Target, an SHSP domain-containing protein from Acidobacteriota: MEQKKGTPASEAAASVERVTEPKATIKIEGQEFELDAALAQEDKTLKVVLQPHFASVENANITREVKEGKLTVTIVKRAQHKGAR

Starting binder, a 125-residue nanobody (VHH): QVQLVESGGGVVQPGRSLRLSCAASGSGGHVLGVGWYRQAPGKQRELVASINIVLSKINYADSVKGRFTISRDNSKNTMYLQMNSLKPEDTAVYYCYAEHLLTDDYGDPYIYNYWGQGTQVTVSS

Co-folded model of the target and the binder:
């Protein structure tokens, strides 16, 4: 007598493309470069890697997109109040 | 665990060249940067050359620009320092280093620096 657990249909409906390419594109402070995808998938890891070079990463908005297996990470510094750049 | 082993040091006359090698062995995390420091007797250790792997940038100390070239062979986990036009003031122990991203037992990332034991370079008549 077993109860079925899990919500596979819900997880499948929310799934995104899997990262299959070894490099991810990082966009930060108007710069663009590549980083091993394994380093770019979690915010805490990415922040440790980038903080020595881009202190703004600590309070930035981080968004991720996967297209054709390629991860792109866009990092935008959070604005404080006004339209100051 | 990563171990770094330097080789290629020695005694040479001014104006000659040496090539240092740094071989990395073992496993652990992701390499973020590599390079060379040197320390002469009675002086502080100073950066000589580095490769920032995250940003794909190479840096040199002003005192070695144009004479030294750092390079890396990813297929061999080895980096090199080509030292041309050597001067007596280049006399020092040269250390390679590698900056890695590691993960602790709780899954938290941190940066760790591995260092070689050093190789002596002596530039003397």
């Amino acid at each position: 007598m077993e109860q079925k657990k899990g919500t596979p249909a819900s997880e499948a409906a929310a799934s995104v493309e899997r990262v299959t390419e070894p490099k991810a594109t990082i966009k930060i402070e108007g710069q663009e470069f590549e980083l091993d995808a394994a380093l770019a998938q979690e915010d805490k890891t990415l922040k440790v890697v980038l903080q020595p070079h881009f202190a703004s990463v600590e309070n930035a908005n981080i968004t991720r997109e996967v297209k054709e297996g390629k991860l792109t990470v866009t990092i935008v510094k959070r604005a404080q109040h006004k339209g100051a750049r | 665990q990563v171990q770094l082993v330097e080789s290629g040091g020695g005694v040479v006359q001014p104006g000659r060249s040496l090539r240092l090698s740094c071989a990395a062995s073992g496993s652990g995390g992701h390499v973020l940067g590599v390079g060379w420091y040197r320390q002469a007797p009675g002086k502080q250790r100073e950066l000589v050359a580095s490769i920032n792997i995250v940003l794909s940038k190479i840096n040199y100390a002003d005192s070695v620009k144009g004479r030294f070239t750092i390079s890396r062979d990813n297929s061999k986990n080895t980096m090199y320092l080509q030292m041309n036009s050597l001067k007596p003031e280049d006399t020092a122990v040269y250390y390679c280093y590698a900056e890695h991203l590691l993960t602790d037992d709780y899954g938290d990332p941190y940066i760790y620096n591995y260092w070689g034991q050093g190789t002596q370079v002596t530039v003397s008549s």

The site combines helical residues of the target (Ala38, Leu39, Lys44, Thr45, Val48, Val49, Leu50, Pro52, His53), strand residues (Lys23, Gln31, Phe33 through Asp36) and Phe54 in a loop. Numbering is sequential along each chain, with no antibody scheme. Every structure and binding outcome here is computed, and nothing has been measured.

At the start, the binder's CDR1 rests His30 on target Leu39 and Leu32 on target Val49. In CDR2, Val54 meets target Val49 and His53, while Leu55 covers target Phe33, His53 and Phe54. CDR3 lies along target Lys44, Thr45, Val48 and Val49. Each trial changes the incumbent, meaning the best design so far, and is compared with it.

Trial 1. With Y110F and I111L, the binder is predicted to bind about as tightly as before. In CDR3, either ring at 110 only grazes target Val48, and Leu111 lies against that valine as Ile111 does. Both changes preserve hydrophobic character, which probably explains the tie. The starting design remains the incumbent.

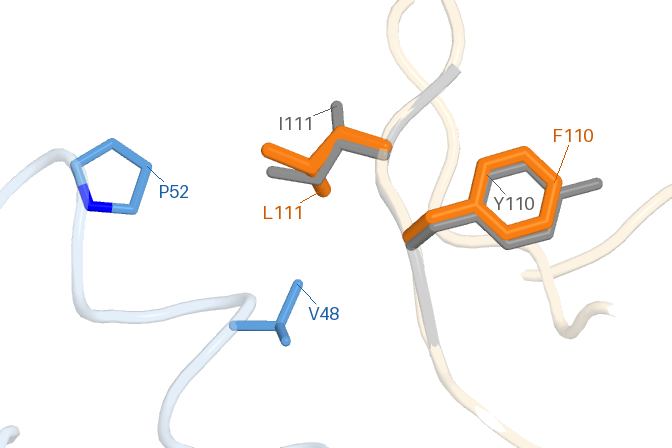
I111L and Y110F near target Val48 and Pro52, with old side chains in gray, new ones in orange and target residues in blue. These views use one predicted model apiece and draw its polar contacts as dashes; the discussion ignores those that don't recur across predictions.

Trial 2. The L55N, Y110R variant's predicted affinity falls sharply, and no reliable bound structure emerges. The binder trades a leucine lying against target Phe33, His53 and Phe54 for a polar amide, and adds a charge near target Val48. Either could suit these largely nonpolar surfaces poorly. Neither is kept.

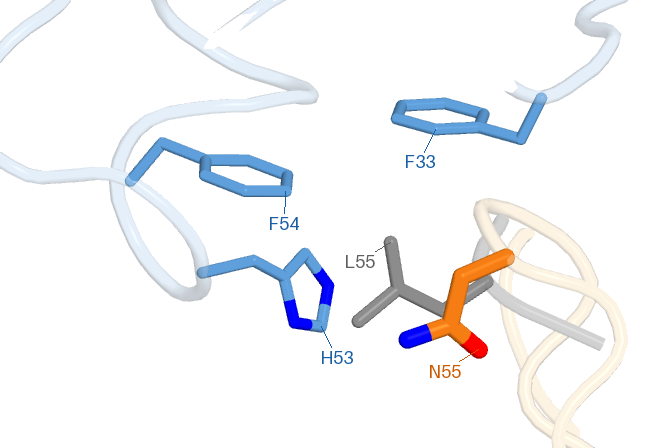
L55N beside target Phe33, His53 and Phe54.

Trial 3. For L101F with P109V, the computed effect on binding is strongly unfavorable, and the placement becomes uncertain. In the incumbent, Leu101 sits on target Val48 and Val49, and Pro109 on target Lys44, Thr45 and Val48. Phenylalanine may be too bulky, or losing proline may loosen CDR3. Both are dropped.

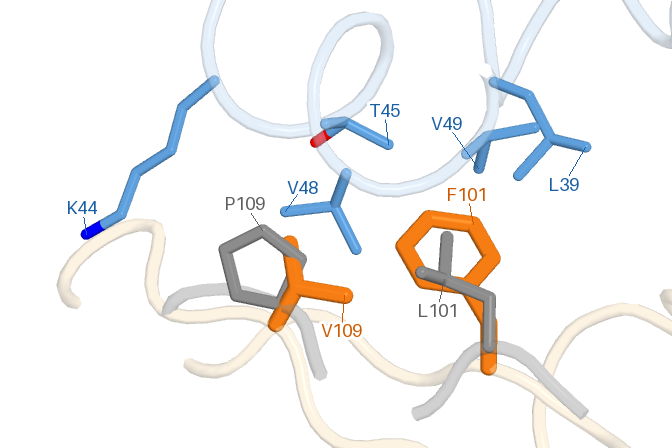
L101F and P109V with target Leu39, Lys44, Thr45, Val48 and Val49.

Trial 4. H30E, N52L and Y110D in the binder are predicted to weaken binding greatly, leaving no trustworthy pose. Glutamate replaces the ring resting on target Leu39, close to target Asp36, so repulsion is plausible. The original Asn52 and Tyr110 only brush target His53 and Val48, and their share is unclear. The incumbent stands.

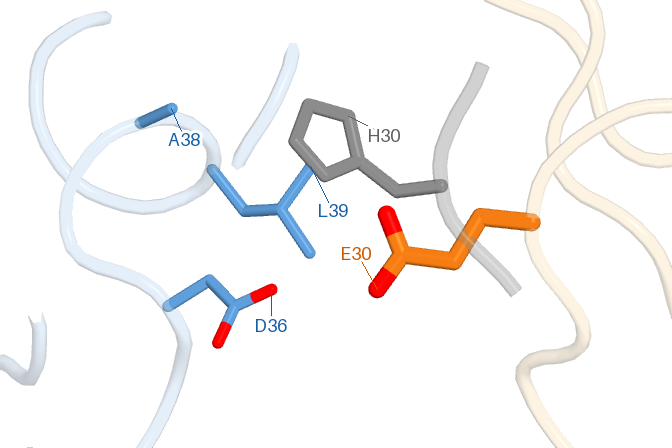
H30E beside target Asp36, Ala38 and Leu39.

Trial 5. With H30Y, L55G and L101V, modelled binding is about as tight as the incumbent's. Tyr30 extends from target Leu39 onto Asp36 and Ala38, and Val101 exchanges target Val48 for Leu39 while keeping Val49. Gly55 gives up most of leucine's packing, but the binder's Val54 moves from target Val49 onto Phe33 and Phe54. Gains and losses may cancel, and nothing is carried forward.

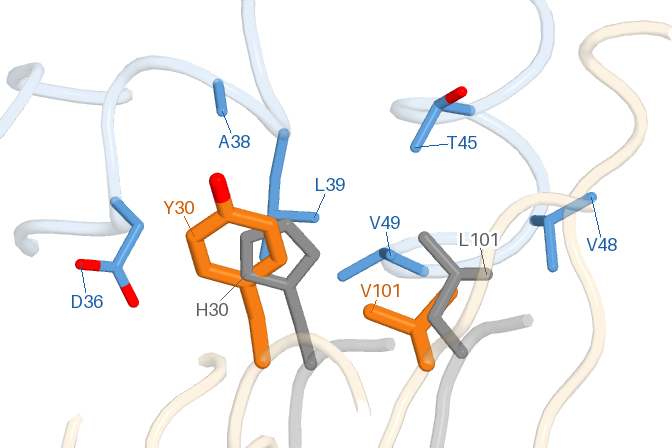
H30Y and L101V with target Asp36, Ala38, Leu39, Thr45, Val48 and Val49.

Trial 6. The L32Y, V54I variant's computed affinity decreases. Tyr32 stays on target Val49 and adds a hydrogen bond to its backbone. Ile54 also holds Val49, but leaves target His53 for Leu35 and Leu39. The larger side chains may shift the fit by more than the hydrogen bond repays, and both are discarded.

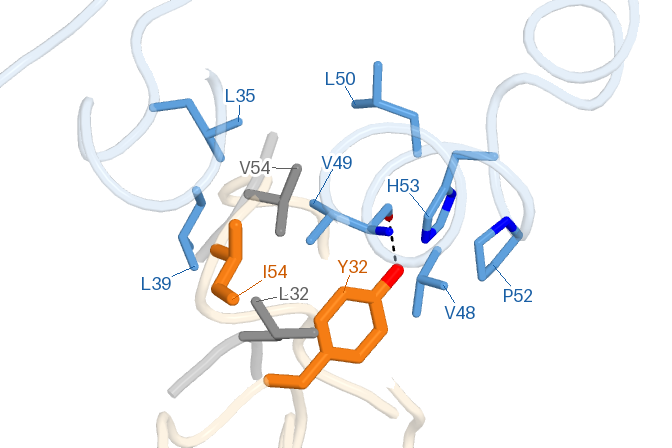
V54I and L32Y among target Leu35, Leu39, Val49 and His53.

Trial 7. For H30V with V54N, the predicted effect is very unfavorable, with no dependable complex. Valine has less reach than the histidine on target Leu39. Asparagine puts an amide where the binder's Val54 meets target Val49 and His53, and burying it is likely costly. The incumbent is unchanged.

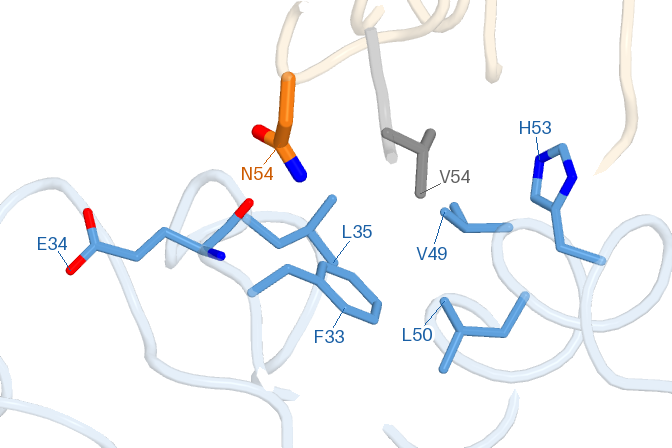
V54N, laid onto the earlier pose, near target Phe33, Leu35, Val49 and His53.

Trial 8. I53K, L55G and S56A in the binder strengthen predicted binding. Ile53 and Ser56 have no steady contacts, whereas Lys53 approaches the like-charged target Lys23 and Ala56 grazes target Phe33. Gly55 only skims target Gln31 and Phe33, and the binder's Val54 again leaves target Val49 for Phe33 and Phe54. His30 gains a hydrogen bond to target Asp36, while Gly107 loses its backbone bond to target Lys44.

The benefit may come from this reseating, although no single change can be credited. All three enter the new incumbent.

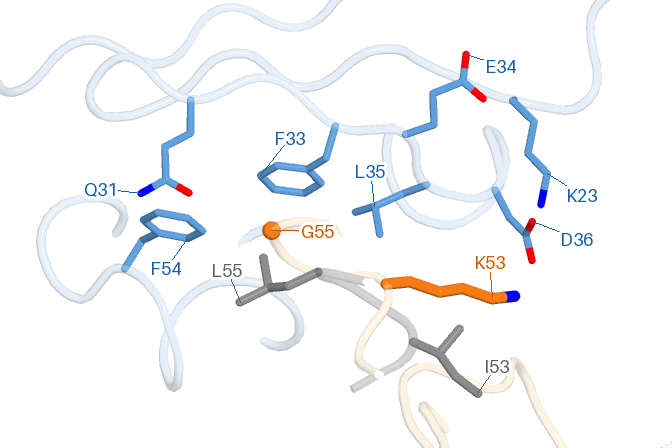
L55G and I53K with target Lys23, Gln31, Phe33, Asp36 and Phe54.

Trial 9. With V54I and E99M, the binder is expected to bind far less tightly, and its position is unresolved. The incumbent's Val54 nestles against target Phe33, His53 and Phe54, where an extra carbon may not fit. Glu99 in CDR3 only brushes target His53, but removing its charge could also matter. Neither is kept.

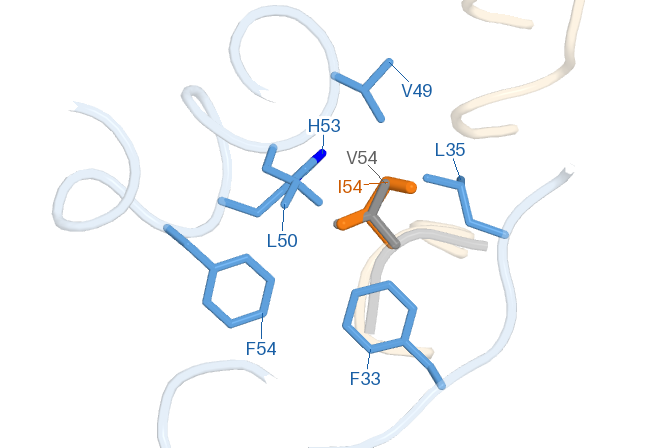
V54I among target Phe33, Leu35, Val49, Leu50, His53 and Phe54.

Trial 10. The L101N, D108H variant's modelled affinity drops steeply, with no convincing pose. Asparagine replaces a leucine lying on target Leu39, Thr45 and Val49, and histidine removes the carboxylate paired with target Lys44. Either loss could be enough, and the incumbent stays.

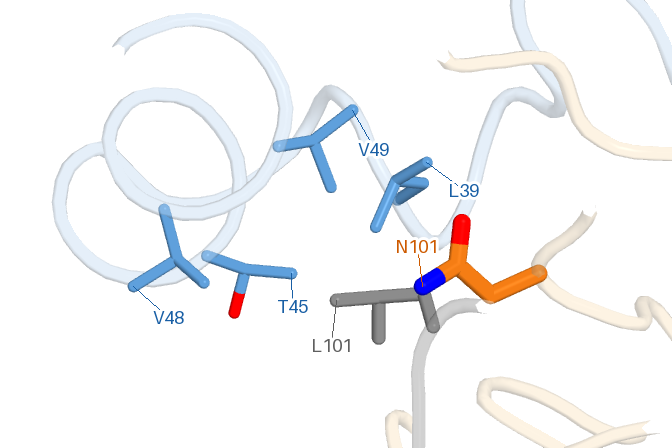
L101N with target Leu39, Thr45, Val48 and Val49.

Trial 11. For G55L with G107S, the computed effect is strongly unfavorable. Leu55 regains target Phe33, His53 and Phe54, but the binder's Val54 slips off Phe33 and back onto target Val49, and His30 loses its bond to target Asp36. Ser107 lacks even glycine's light touch on target Lys44. Leucine seems to undo the reseating, though serine may contribute. Both glycines stay.

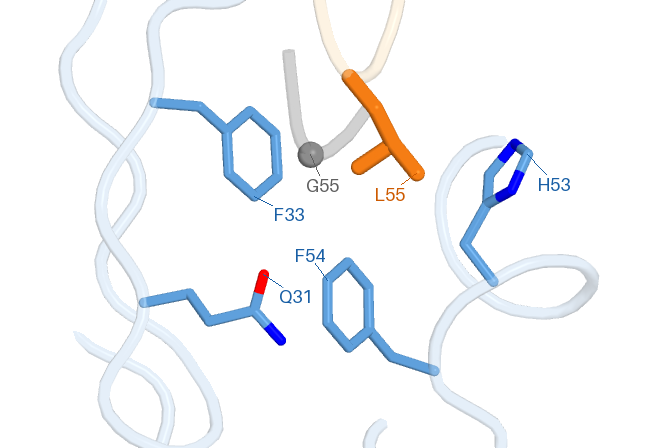
G55L beside target Gln31, Phe33, His53 and Phe54.

Trial 12. H30Y and L101V in the binder are predicted to strengthen binding. Tyr30 gives up histidine's hydrogen bond but spreads across target Asp36, Ala38 and Leu39. Val101 keeps target Leu39 and Val49 while releasing Thr45, and the binder's Lys53 now forms a salt bridge with target Asp36. The same pair was part of the tie in trial 5, which lacked Lys53 and Ala56, so context probably matters. Both join the incumbent.

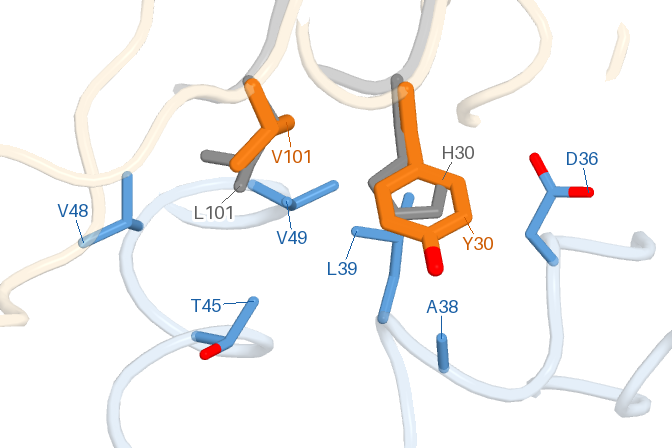
L101V and H30Y with target Asp36, Ala38, Leu39, Thr45, Val48 and Val49.

Trial 13. With Y30H and G55M, predicted binding is much weaker. His30 retains only target Leu39, and the binder's Lys53 loses its bridge to target Asp36. Met55 takes over target Phe33, His53 and Phe54, while the binder's Val54 retreats from both phenylalanines to target Val49. As in trial 11, a long side chain at 55 appears to compete with its neighbor. The variant is set aside.

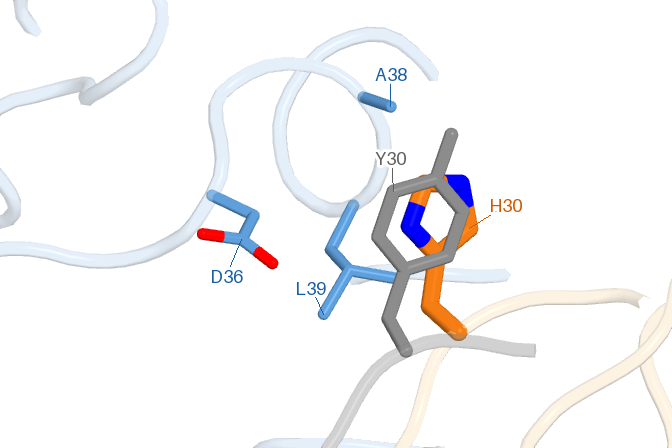
Y30H beside target Asp36, Ala38 and Leu39.

Trial 14. The L32F, Y110R variant's predicted affinity decreases greatly. Phe32 still rests on target Val49, Arg110 grazes target Val48 as tyrosine does, and the binder's Val54 adds target Leu50. These contacts don't account for the drop, and neither change is adopted.

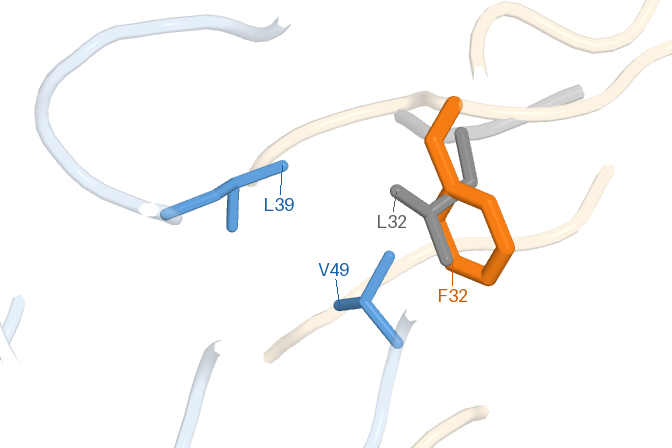
L32F near target Leu39 and Val49, with the old binder laid onto the new pose.

Trial 15. For L32H, N52K and Y110D, the modelled effect is very unfavorable. His32 keeps target Val49 and the binder's Val54 reaches target Leu50, but Lys52 loses asparagine's slight contact with target His53. Asp110 still skims target Val48, while Ile111 comes off it. Added polarity around these valines may be the problem. The incumbent holds.

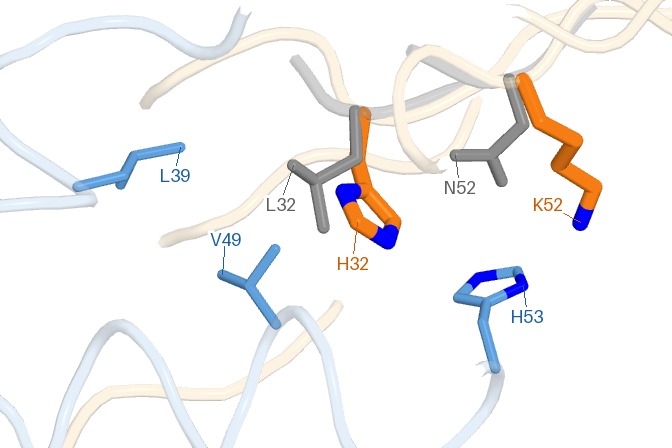
L32H and N52K with target Leu39, Val49 and His53.

Trial 16. Y30H and N52P in the binder weaken computed binding severely, and no reliable pose is found. The smaller ring presumably covers less of target Asp36, Ala38 and Leu39. The binder's Asn52 hardly contacts target His53, but proline there could distort the CDR2 backbone. Both are dropped.

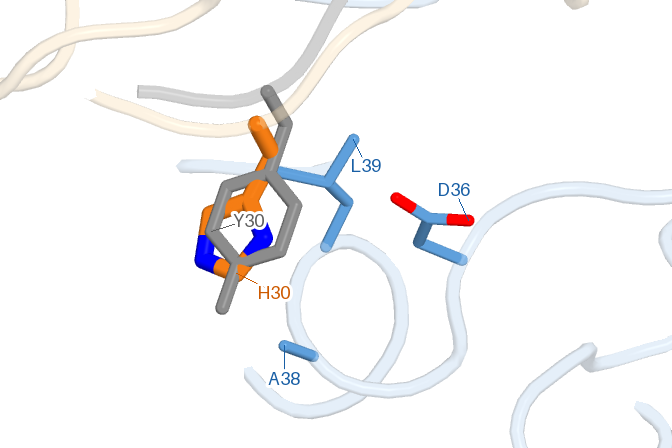
Y30H with target Asp36, Ala38 and Leu39.

Trial 17. With N52D, K53S and V54A, the binder is predicted to bind far less tightly, and its placement is uncertain. Serine removes the charge paired with target Asp36, alanine offers less surface to target Phe33, His53 and Phe54, and aspartate adds an acid near target His53. The causes can't be separated, and none is kept.

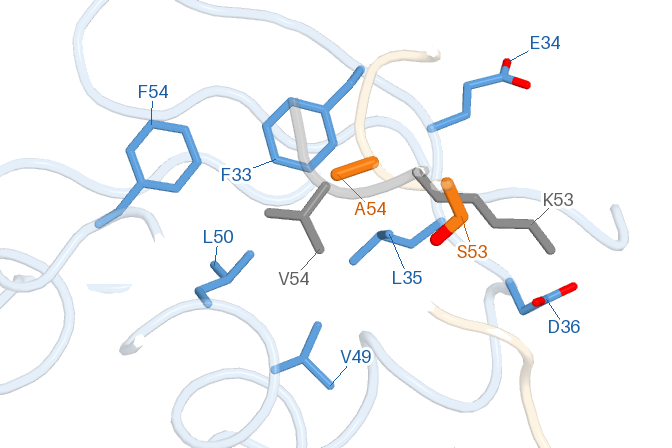
V54A and K53S, laid onto the earlier pose, near target Phe33, Asp36 and Phe54.

Trial 18. The L32E, K57R, G107S variant's expected affinity falls sharply, again without a credible complex. Lys57 and Gly107 only skim target Gln31 and Lys44, whereas Leu32 lies directly on target Val49. A carboxylate against that valine is the likeliest culprit, though Ser107 also featured in trial 11. The incumbent remains.

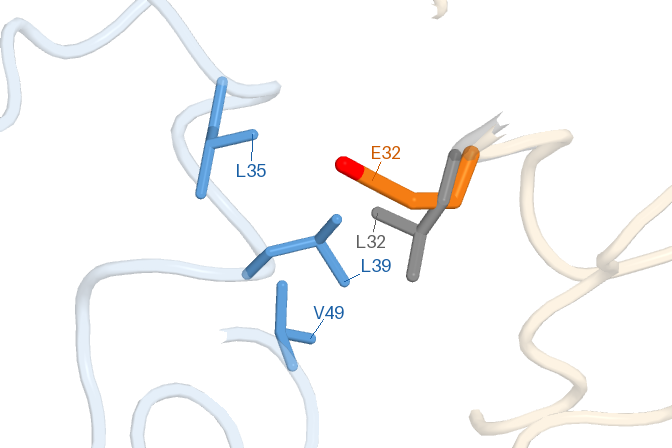
L32E, laid onto the earlier pose, near target Leu35, Leu39 and Val49.

Trial 19. For L32I with N52V, the predicted effect is favorable. Ile32 sits on target Val49 as leucine does, and Val52 grazes target His53 as asparagine does. The binder's Val54 adds target Leu50, but it also does so in trials 14 and 15, so that alone is no explanation. These beta-branched residues may steady the loops. Both are kept.

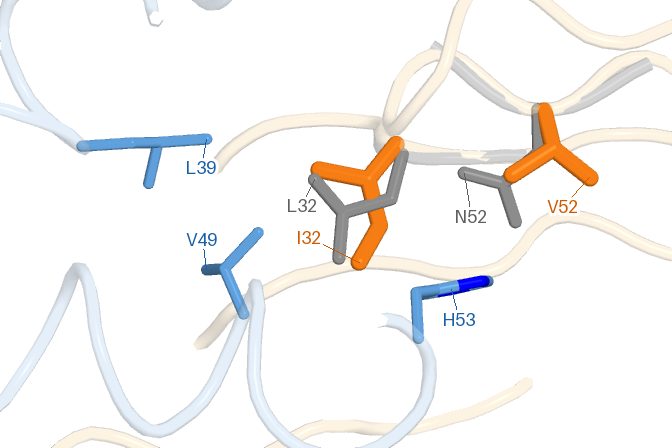
L32I and N52V with target Leu39, Val49 and His53.

That variant is the best overall, with a confidently modelled interface and much better predicted binding than the start. It carries H30Y, L32I, N52V, I53K, L55G, S56A and L101V.

Final binder: QVQLVESGGGVVQPGRSLRLSCAASGSGGYVIGVGWYRQAPGKQRELVASIVKVGAKINYADSVKGRFTISRDNSKNTMYLQMNSLKPEDTAVYYCYAEHVLTDDYGDPYIYNYWGQGTQVTVSS

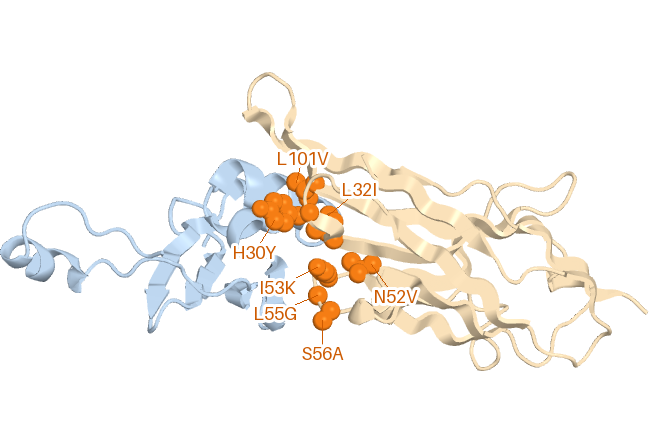
The final complex, with the target in pale blue, the binder in pale orange and side chains that differ from the start as orange spheres.

For this target, the predictions favor compact aliphatic side chains at the center of the interface. Binder Val54 fits against target Phe33, Leu50, His53 and Phe54, apparently given room by Gly55. Ile32 covers target Val49, Val101 covers Leu39 and Val49, and a valine at 52 accompanies them. Around this core, the models favor a broad ring, Tyr30, over target Asp36, Ala38 and Leu39, and a positive Lys53 paired with target Asp36. CDR3 retains Asp108 against target Lys44, with Pro109 and Ile111 on target Val48.

The predictions discourage rings or charges at binder position 32, replacing Val54, restoring a long side chain at 55 once CDR2 has reseated, an aromatic or polar residue at 101, and charges at 110. Every trial combines changes, so these preferences are inferred from combinations, and the recurring ones deserve the most weight.